# Shaping a nanobody against a DUF7674 protein

Our target is a DUF7674 domain-containing protein from Promicromonospora citrea: MNSAERTVVDLVREIPYFEDVLLAHSFAPDVVLPHVFFSLVLEEVMADFNSSANSFDRAALFAFLERCLAGRQEEVVEVVTTSFIDDLPWPGQEGEEIVDELPPLLAEEYRRSHSTG

Our starting binder is a 125-residue nanobody: QVQLQESGGGTVQPGGSLKLSCSAAPEYAKRITNIGWFRQAPGQEREFVAGINLYSGIRYYADSVKGRFTISRDNAMNAVYLQMNSVKAEDTAVYYCAARAVWYTEDGYERKLYWGQGTQVTVSS

In silico complex, binder last:
Amino acid sequence: MNSAERTVVDLVREIPYFEDVLLAHSFAPDVVLPHVFFSLVLEEVMADFNSSANSFDRAALFAFLERCLAGRQEEVVEVVTTSFIDDLPWPGQEGEEIVDELPPLLAEEYRRSHSTG
Amino acid sequence: QVQLQESGGGTVQPGGSLKLSCSAAPEYAKRITNIGWFRQAPGQEREFVAGINLYSGIRYYADSVKGRFTISRDNAMNAVYLQMNSVKAEDTAVYYCAARAVWYTEDGYERKLYWGQGTQVTVSS
């Protein structure tokens, strides 16, 4: 199991809410698709933010992702950036205010990926 | 350097339709993680219009175009299209294809957003 796959397992262990996300999109429970998983995590985050449902600890999730960036493992950084950060709302998309909740490393990566010029 | 080529711009009447296309050189196709469209009207900042995450297939739209514009890609995943329906005067702008690509170099992991040269769309009666 590579480091990105281990990160999926670690996230579900730390924030059990996301176990259902993992299981609902896996035909084989021992097959982990990190890019798909983190894309679905973002969908849950945005649905929760836009509805004010407060269904899970969003700050704990952002802290987890912050540690992923701080750890600087290439496969983990790639998954978090390409399948979570890069798909966060641009200005003019619903929920763009979620950017204000990002801790420093996530916020820096967001600014890098969402610059038009 | 990712090279993007847009086409399909032109003049269209209000309520009409137009389809934009964008292609990346084949040698860059595996490196692209996100591709989409931005637009810039005179005197305004460039704004997001629509995008696709190529890992998940999830499509995203600016609120101003939801229900009117559709982003898609062909089965070979060599090109992306923006179908513009029910166009309005406010859709007049230069439309830019944008692609995010990843590079693994000796200096590490890099992720950059690349732009086409733009194609003009003018909505006029």

The site is largely helical and rich in acids. On the target, E74, E78, D86, D87 and E109 accompany V77, T81 and T82, with another helical patch running from H35 to E43 and a loop carrying W90. The nanobody meets this surface with all three CDRs and some framework. Its residues are numbered sequentially, without an antibody scheme.

Every structure here is modelled, so take each effect on binding as a prediction, with no measurement behind it. We compare each mutant with the best design so far, which I'll call the incumbent.

## 1. S56T

We begin with S56T in CDR2, and the predicted call is reduced binding. The serine only grazes the target's S39, and with threonine the complex has no reliable pose. An added methyl may be awkward here, but we have no contacts to confirm that.

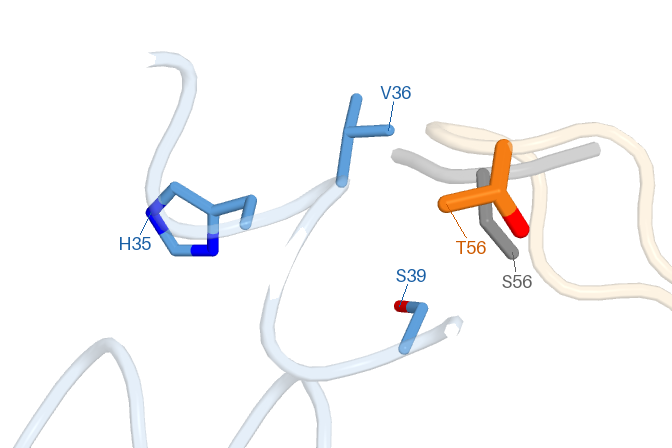
S56T near the target's H35, V36 and S39, with the old side chain gray, the new one orange and target residues blue. These views use one predicted model apiece and draw its polar contacts as dashes; the text goes by what most predictions agree on, which may be fewer bonds.

## 2. R100I

Carrying R100I in CDR3, the binder is predicted to be severely impaired. The arginine lies against the target's D86 and S113, forming a salt bridge to the first and a hydrogen bond to the backbone of the second. Isoleucine can supply neither bond, which may be why the model finds no convincing pose.

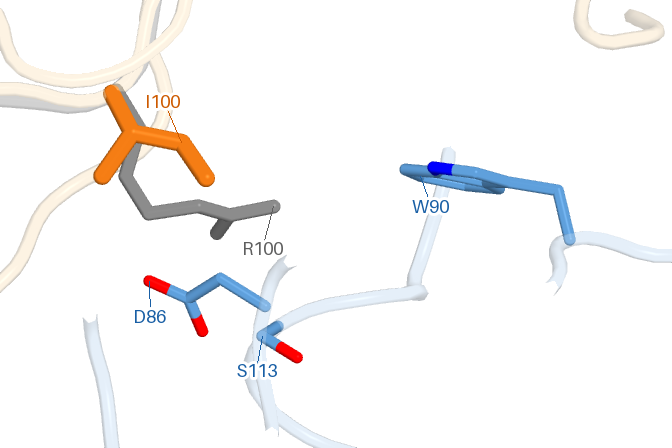
R100I, overlaid on the incumbent's pose, with the target's D86, W90 and S113.

## 3. Y60F

With Y60F in CDR2, the binder is expected to bind much like the incumbent. Removing the hydroxyl removes a hydrogen bond to the target's D87, but the ring stays against that residue and also touches L42. The binder's Y109 meanwhile loses its hold on the target's V77 and T81. The hydroxyl at 60 seems dispensable, but without a gain we keep tyrosine.

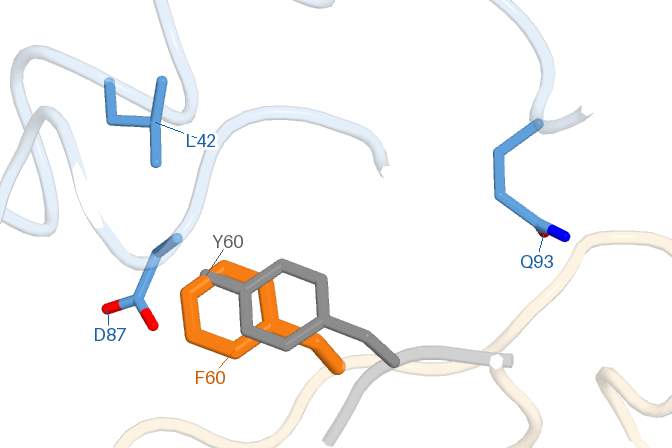
Y60F beside the target's L42, D87 and Q93.

## 4. Y55R

The Y55R mutant, modelled with the target, appears to be a stronger binder. This CDR2 tyrosine rests on the target's H35 and T82 and hydrogen-bonds to E78. Arginine keeps the H35 contact, hydrogen-bonds to T82 and forms a salt bridge with E78. A positive charge plausibly suits this acidic spot, and we carry R55 forward.

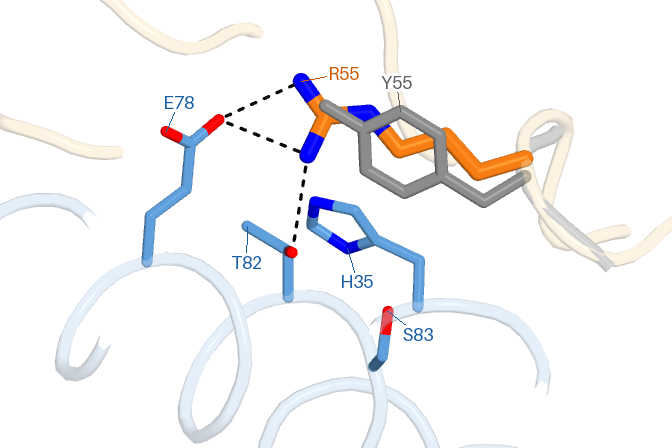
Y55R among the target's H35, E78, T82 and S83.

## 5. G108S

Next is G108S in CDR3, predicted to enhance binding. Glycine barely reaches the target's E74, and serine makes no lasting contact. Elsewhere, the binder's T33, N53 and S56 gain contacts with the target's T82, S83 and V36, respectively, while N53, R55 and I58 give up others, including the R55 bond to T82.

Serine may restrict the loop's flexibility, though the contacts don't establish a cause. This mutant becomes the incumbent.

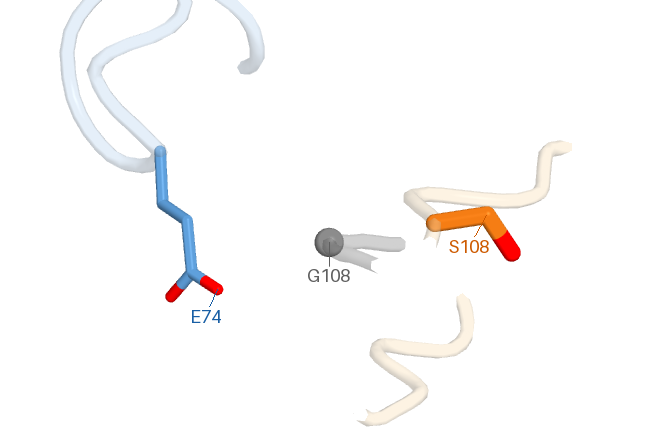
G108S near the target's E74.

## 6. L113M

Carrying L113M in CDR3, the binder is impaired in predicted binding. Leucine just brushes the target's W90 and S115. Methionine sits more fully against W90, while the binder's Y60 loses contact with the target's L42. That trade doesn't clearly explain the result, but closer local packing is no guarantee of a better design.

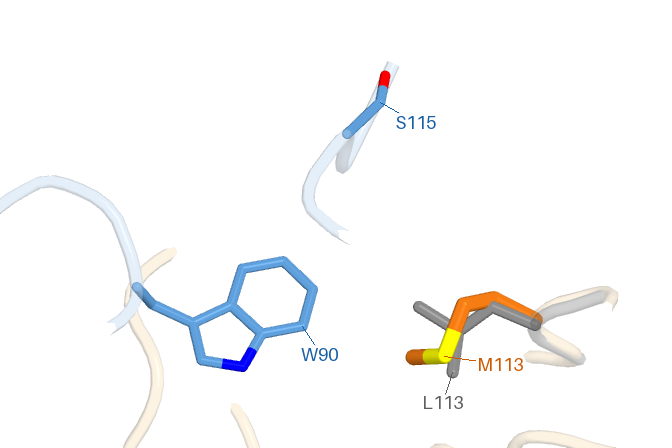
L113M beside the target's W90 and S115.

## 7. I35V

With I35V in CDR1, the binder is expected to bind better than the incumbent. Neither side chain steadily touches the target, but the neighbouring N34 gains a hydrogen bond to the backbone of the target's T82. Perhaps the smaller valine lets this segment settle differently. We keep it, along with R55 and S108.

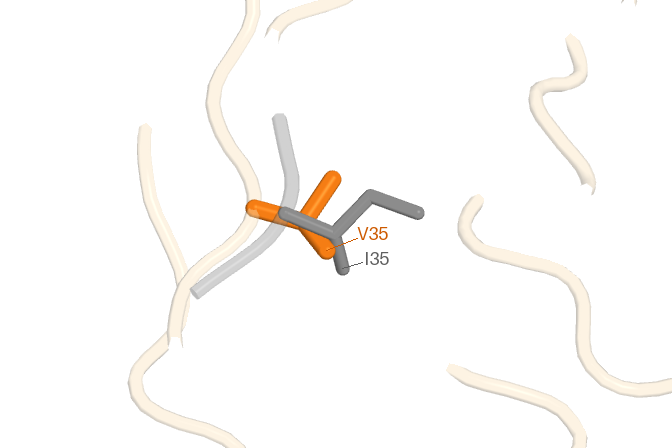
I35V, with no target residue near enough to draw.

## 8. N34K

The N34K mutant looks like a much weaker binder in the model. This CDR1 asparagine hydrogen-bonds to the target's D87 and the backbone of T82. Lysine keeps the backbone bond, forms a salt bridge with D87 and touches D86, which sounds attractive.

But despite some gains elsewhere, the binder's Y60, R100 and L113 lose packing on the target's L42, D86 and W90, respectively. The longer side chain may disturb the surrounding fit.

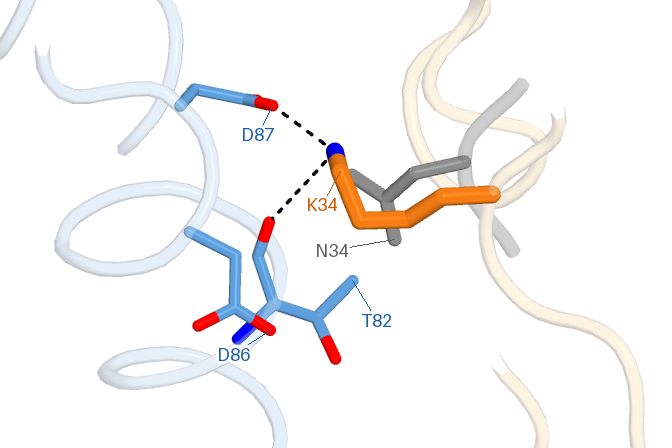
N34K with the target's T82, D86 and D87.

## 9. Y109F

For Y109F in CDR3, the prediction is sharply reduced binding. Both rings lie against the target's V77 and E78, but only tyrosine can hydrogen-bond to T81. CDR2 packing also shifts, gaining the target's L40 and losing an H35 contact. The missing hydroxyl is the likeliest cause, so this tyrosine appears to matter in a way the binder's Y60 does not.

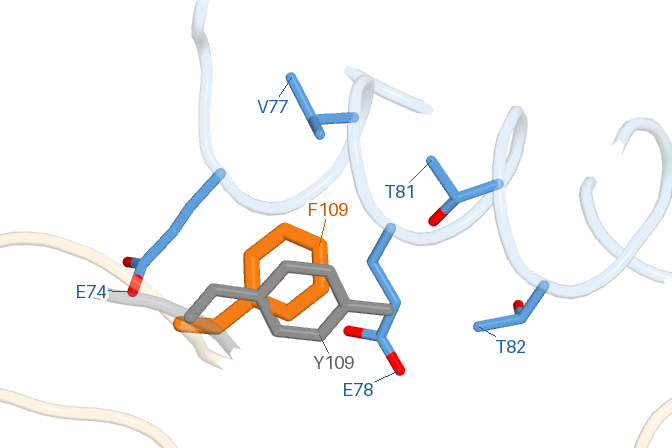
Y109F beside the target's V77, E78 and T81.

## 10. R100I

Carrying R100I on the current incumbent, the binder is essentially unchanged in predicted binding. Here the arginine contacts the target's D86 and S113, but without the earlier salt bridge. Isoleucine keeps the D86 packing and lets go of S113.

The binder's R111 now hydrogen-bonds to the target's S113, and its R55 and W115 gain packing, although Y60 loses some. That compensation may explain the contrast with the second mutant: a change's cost depends on its background. We keep arginine.

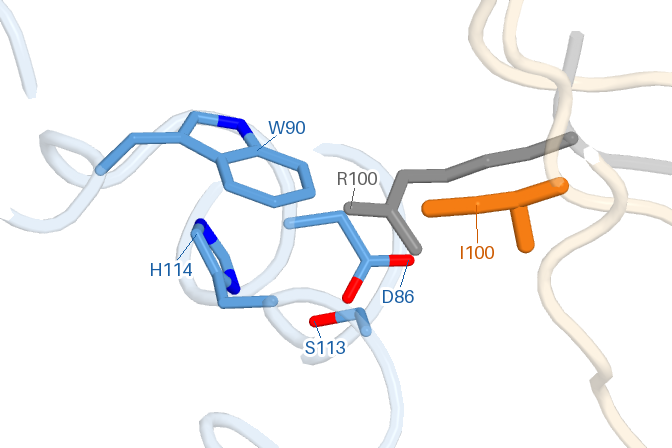
R100I with the target's D86, W90, S113 and H114.

## 11. N34I

With N34I, the binder is expected to bind far worse than the incumbent. No trustworthy pose emerges. Isoleucine's side chain cannot reproduce asparagine's hydrogen bonds to the target's T82 backbone and D87, and it would put a branched hydrocarbon beside a carboxylate. Together with lysine, this suggests that both size and polarity matter.

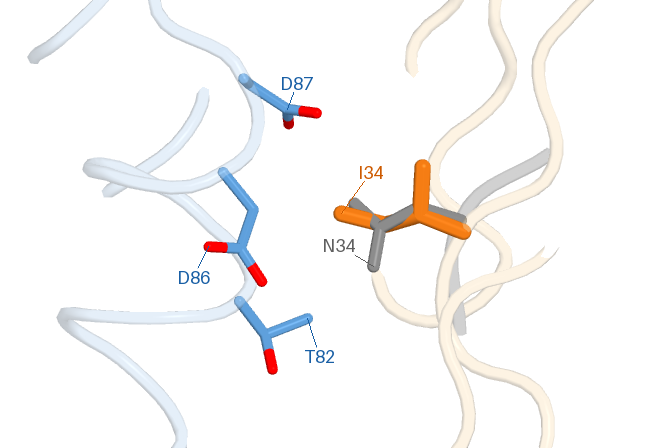
N34I near the target's T82, D86 and D87.

## 12. R111K

Modelled in the complex, the R111K mutant appears to be a much weaker binder. This CDR3 arginine forms salt bridges with the target's D86 and E109 and packs against T81 and D86. Lysine preserves everything except the T81 contact. That is a small visible difference for so large a drop, but it suggests that arginine's broad, flat tip contributes more than charge.

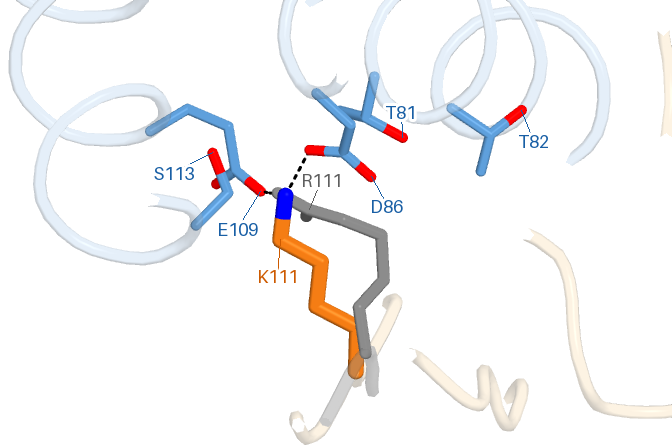
R111K among the target's T81, D86 and E109.

## 13. Y104I

Now Y104I in CDR3, where the predicted call is a large loss of binding. Tyrosine leans on the target's E74 and hydrogen-bonds to E78. Isoleucine hardly reaches E74 and cannot make the bond, and new packing between the binder's R55 and the target's T82 doesn't make up for it. The position seems to need reach, a hydrogen-bond donor, or both.

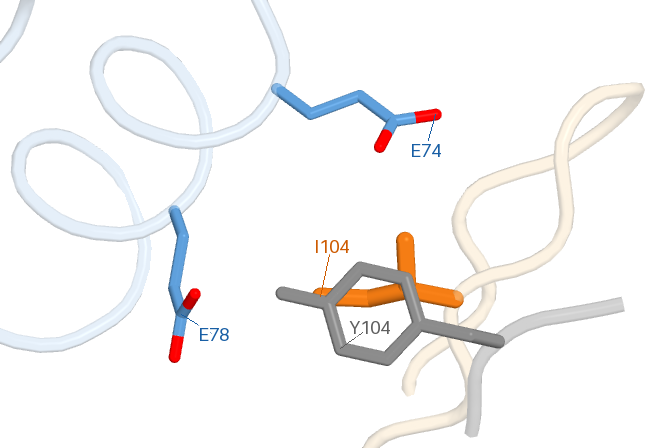
Y104I beside the target's E74 and E78.

## 14. N34Y

Carrying N34Y, the binder is predicted to be heavily impaired. Tyrosine loses asparagine's bonds to the target's T82 and D87 and only skims D87 and W90. Elsewhere, the binder's Y109 gains packing and Y60 loses it. Charged, aliphatic and aromatic replacements have now all fared badly, pointing to a need for asparagine's compact polar geometry.

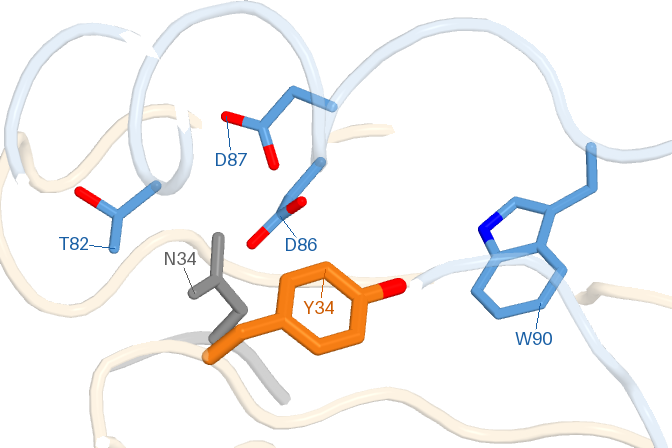
N34Y with the target's T82, D86, D87 and W90.

## 15. S56L

With S56L, the binder is expected to bind much worse than the incumbent. By now the serine nestles against the target's H35 and V36 and hydrogen-bonds to S39. Leucine instead rests on S39 and L40.

The binder gains contacts with the target's G92, Q93 and E94, but its T33, N34 and N53 all let go of T82. Extra bulk seems to push it off that anchor, which would also fit the threonine result.

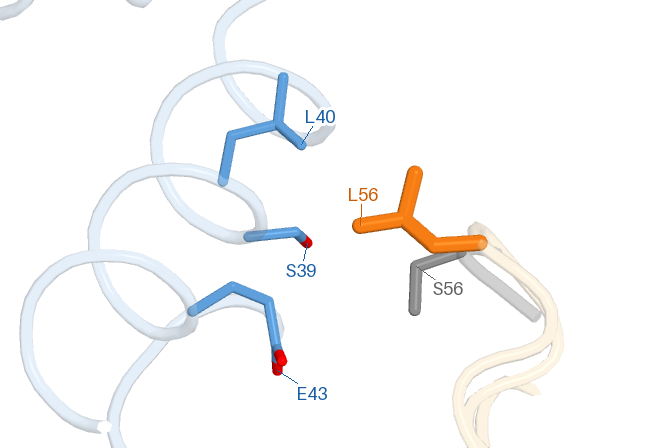
S56L, with the incumbent overlaid on the mutant's pose, near the target's S39, L40 and E43.

## 16. N53L

The N53L mutant seems, in the model, a far weaker binder. This CDR2 asparagine hydrogen-bonds to the target's S83, D87 and T82 backbone. Leucine is similar in size but has no polar group, and the complex loses any dependable pose. The amide's bonding network is probably what matters.

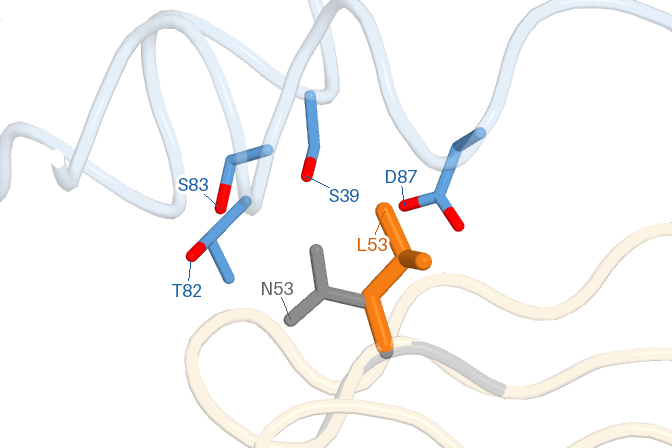
N53L, overlaid on the incumbent's pose, with the target's S39, T82, S83 and D87.

## 17. Y104W

For Y104W, the prediction is enhanced binding. Tryptophan keeps tyrosine's packing on the target's E74 and its hydrogen bond to E78, and extends onto V77. The binder's Y109 shifts its packing from the target's E78 to T81. The indole apparently offers what isoleucine lacked, a broad surface with a donor attached, and we keep it.

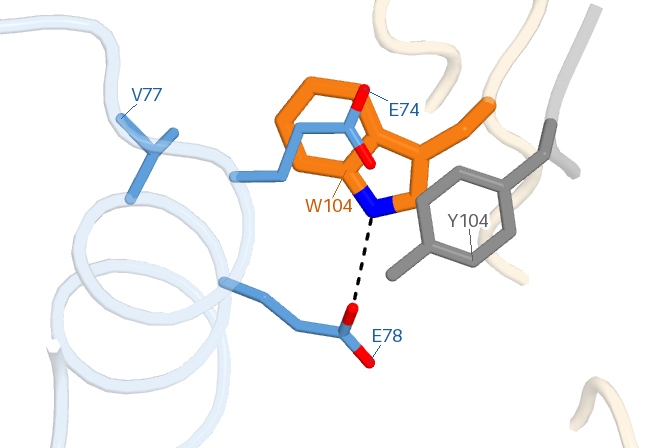
Y104W against the target's E74, V77 and E78.

## What this target wants

The best design combines I35V, Y55R, Y104W and G108S: QVQLQESGGGTVQPGGSLKLSCSAAPEYAKRITNVGWFRQAPGQEREFVAGINLRSGIRYYADSVKGRFTISRDNAMNAVYLQMNSVKAEDTAVYYCAARAVWWTEDSYERKLYWGQGTQVTVSS

It has a confidently modelled interface and is predicted to bind far better than the starting nanobody.

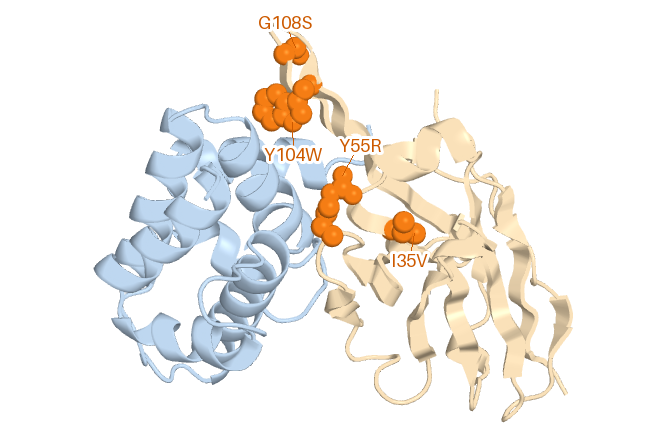
The final complex, with the target pale blue, the binder pale orange and the changed side chains as orange spheres.

The predictions favor compact amides at binder positions 34 and 53, bonding to the target's T82 backbone and D87. They favor arginine at 55 for the target's E78, and at 111 for D86 and E109. Arginine at 100 also engages D86, though its importance depends on the background.

Along the target's helix from E74 to T81, they favor aromatics that also hydrogen-bond: tryptophan at binder position 104 and tyrosine at 109. At 60, a ring alone seems enough. The binder's F38, F48 and L113 cover the target's W90, with leucine preferred over methionine at 113. Valine at 35 and serine at 108 appear to help indirectly.

The models argue against anything bulkier than serine at binder position 56, against replacing either asparagine, and against assuming that lysine can stand in for R111. On this acidic surface, they favor positive charge only where the side chain's shape also fits.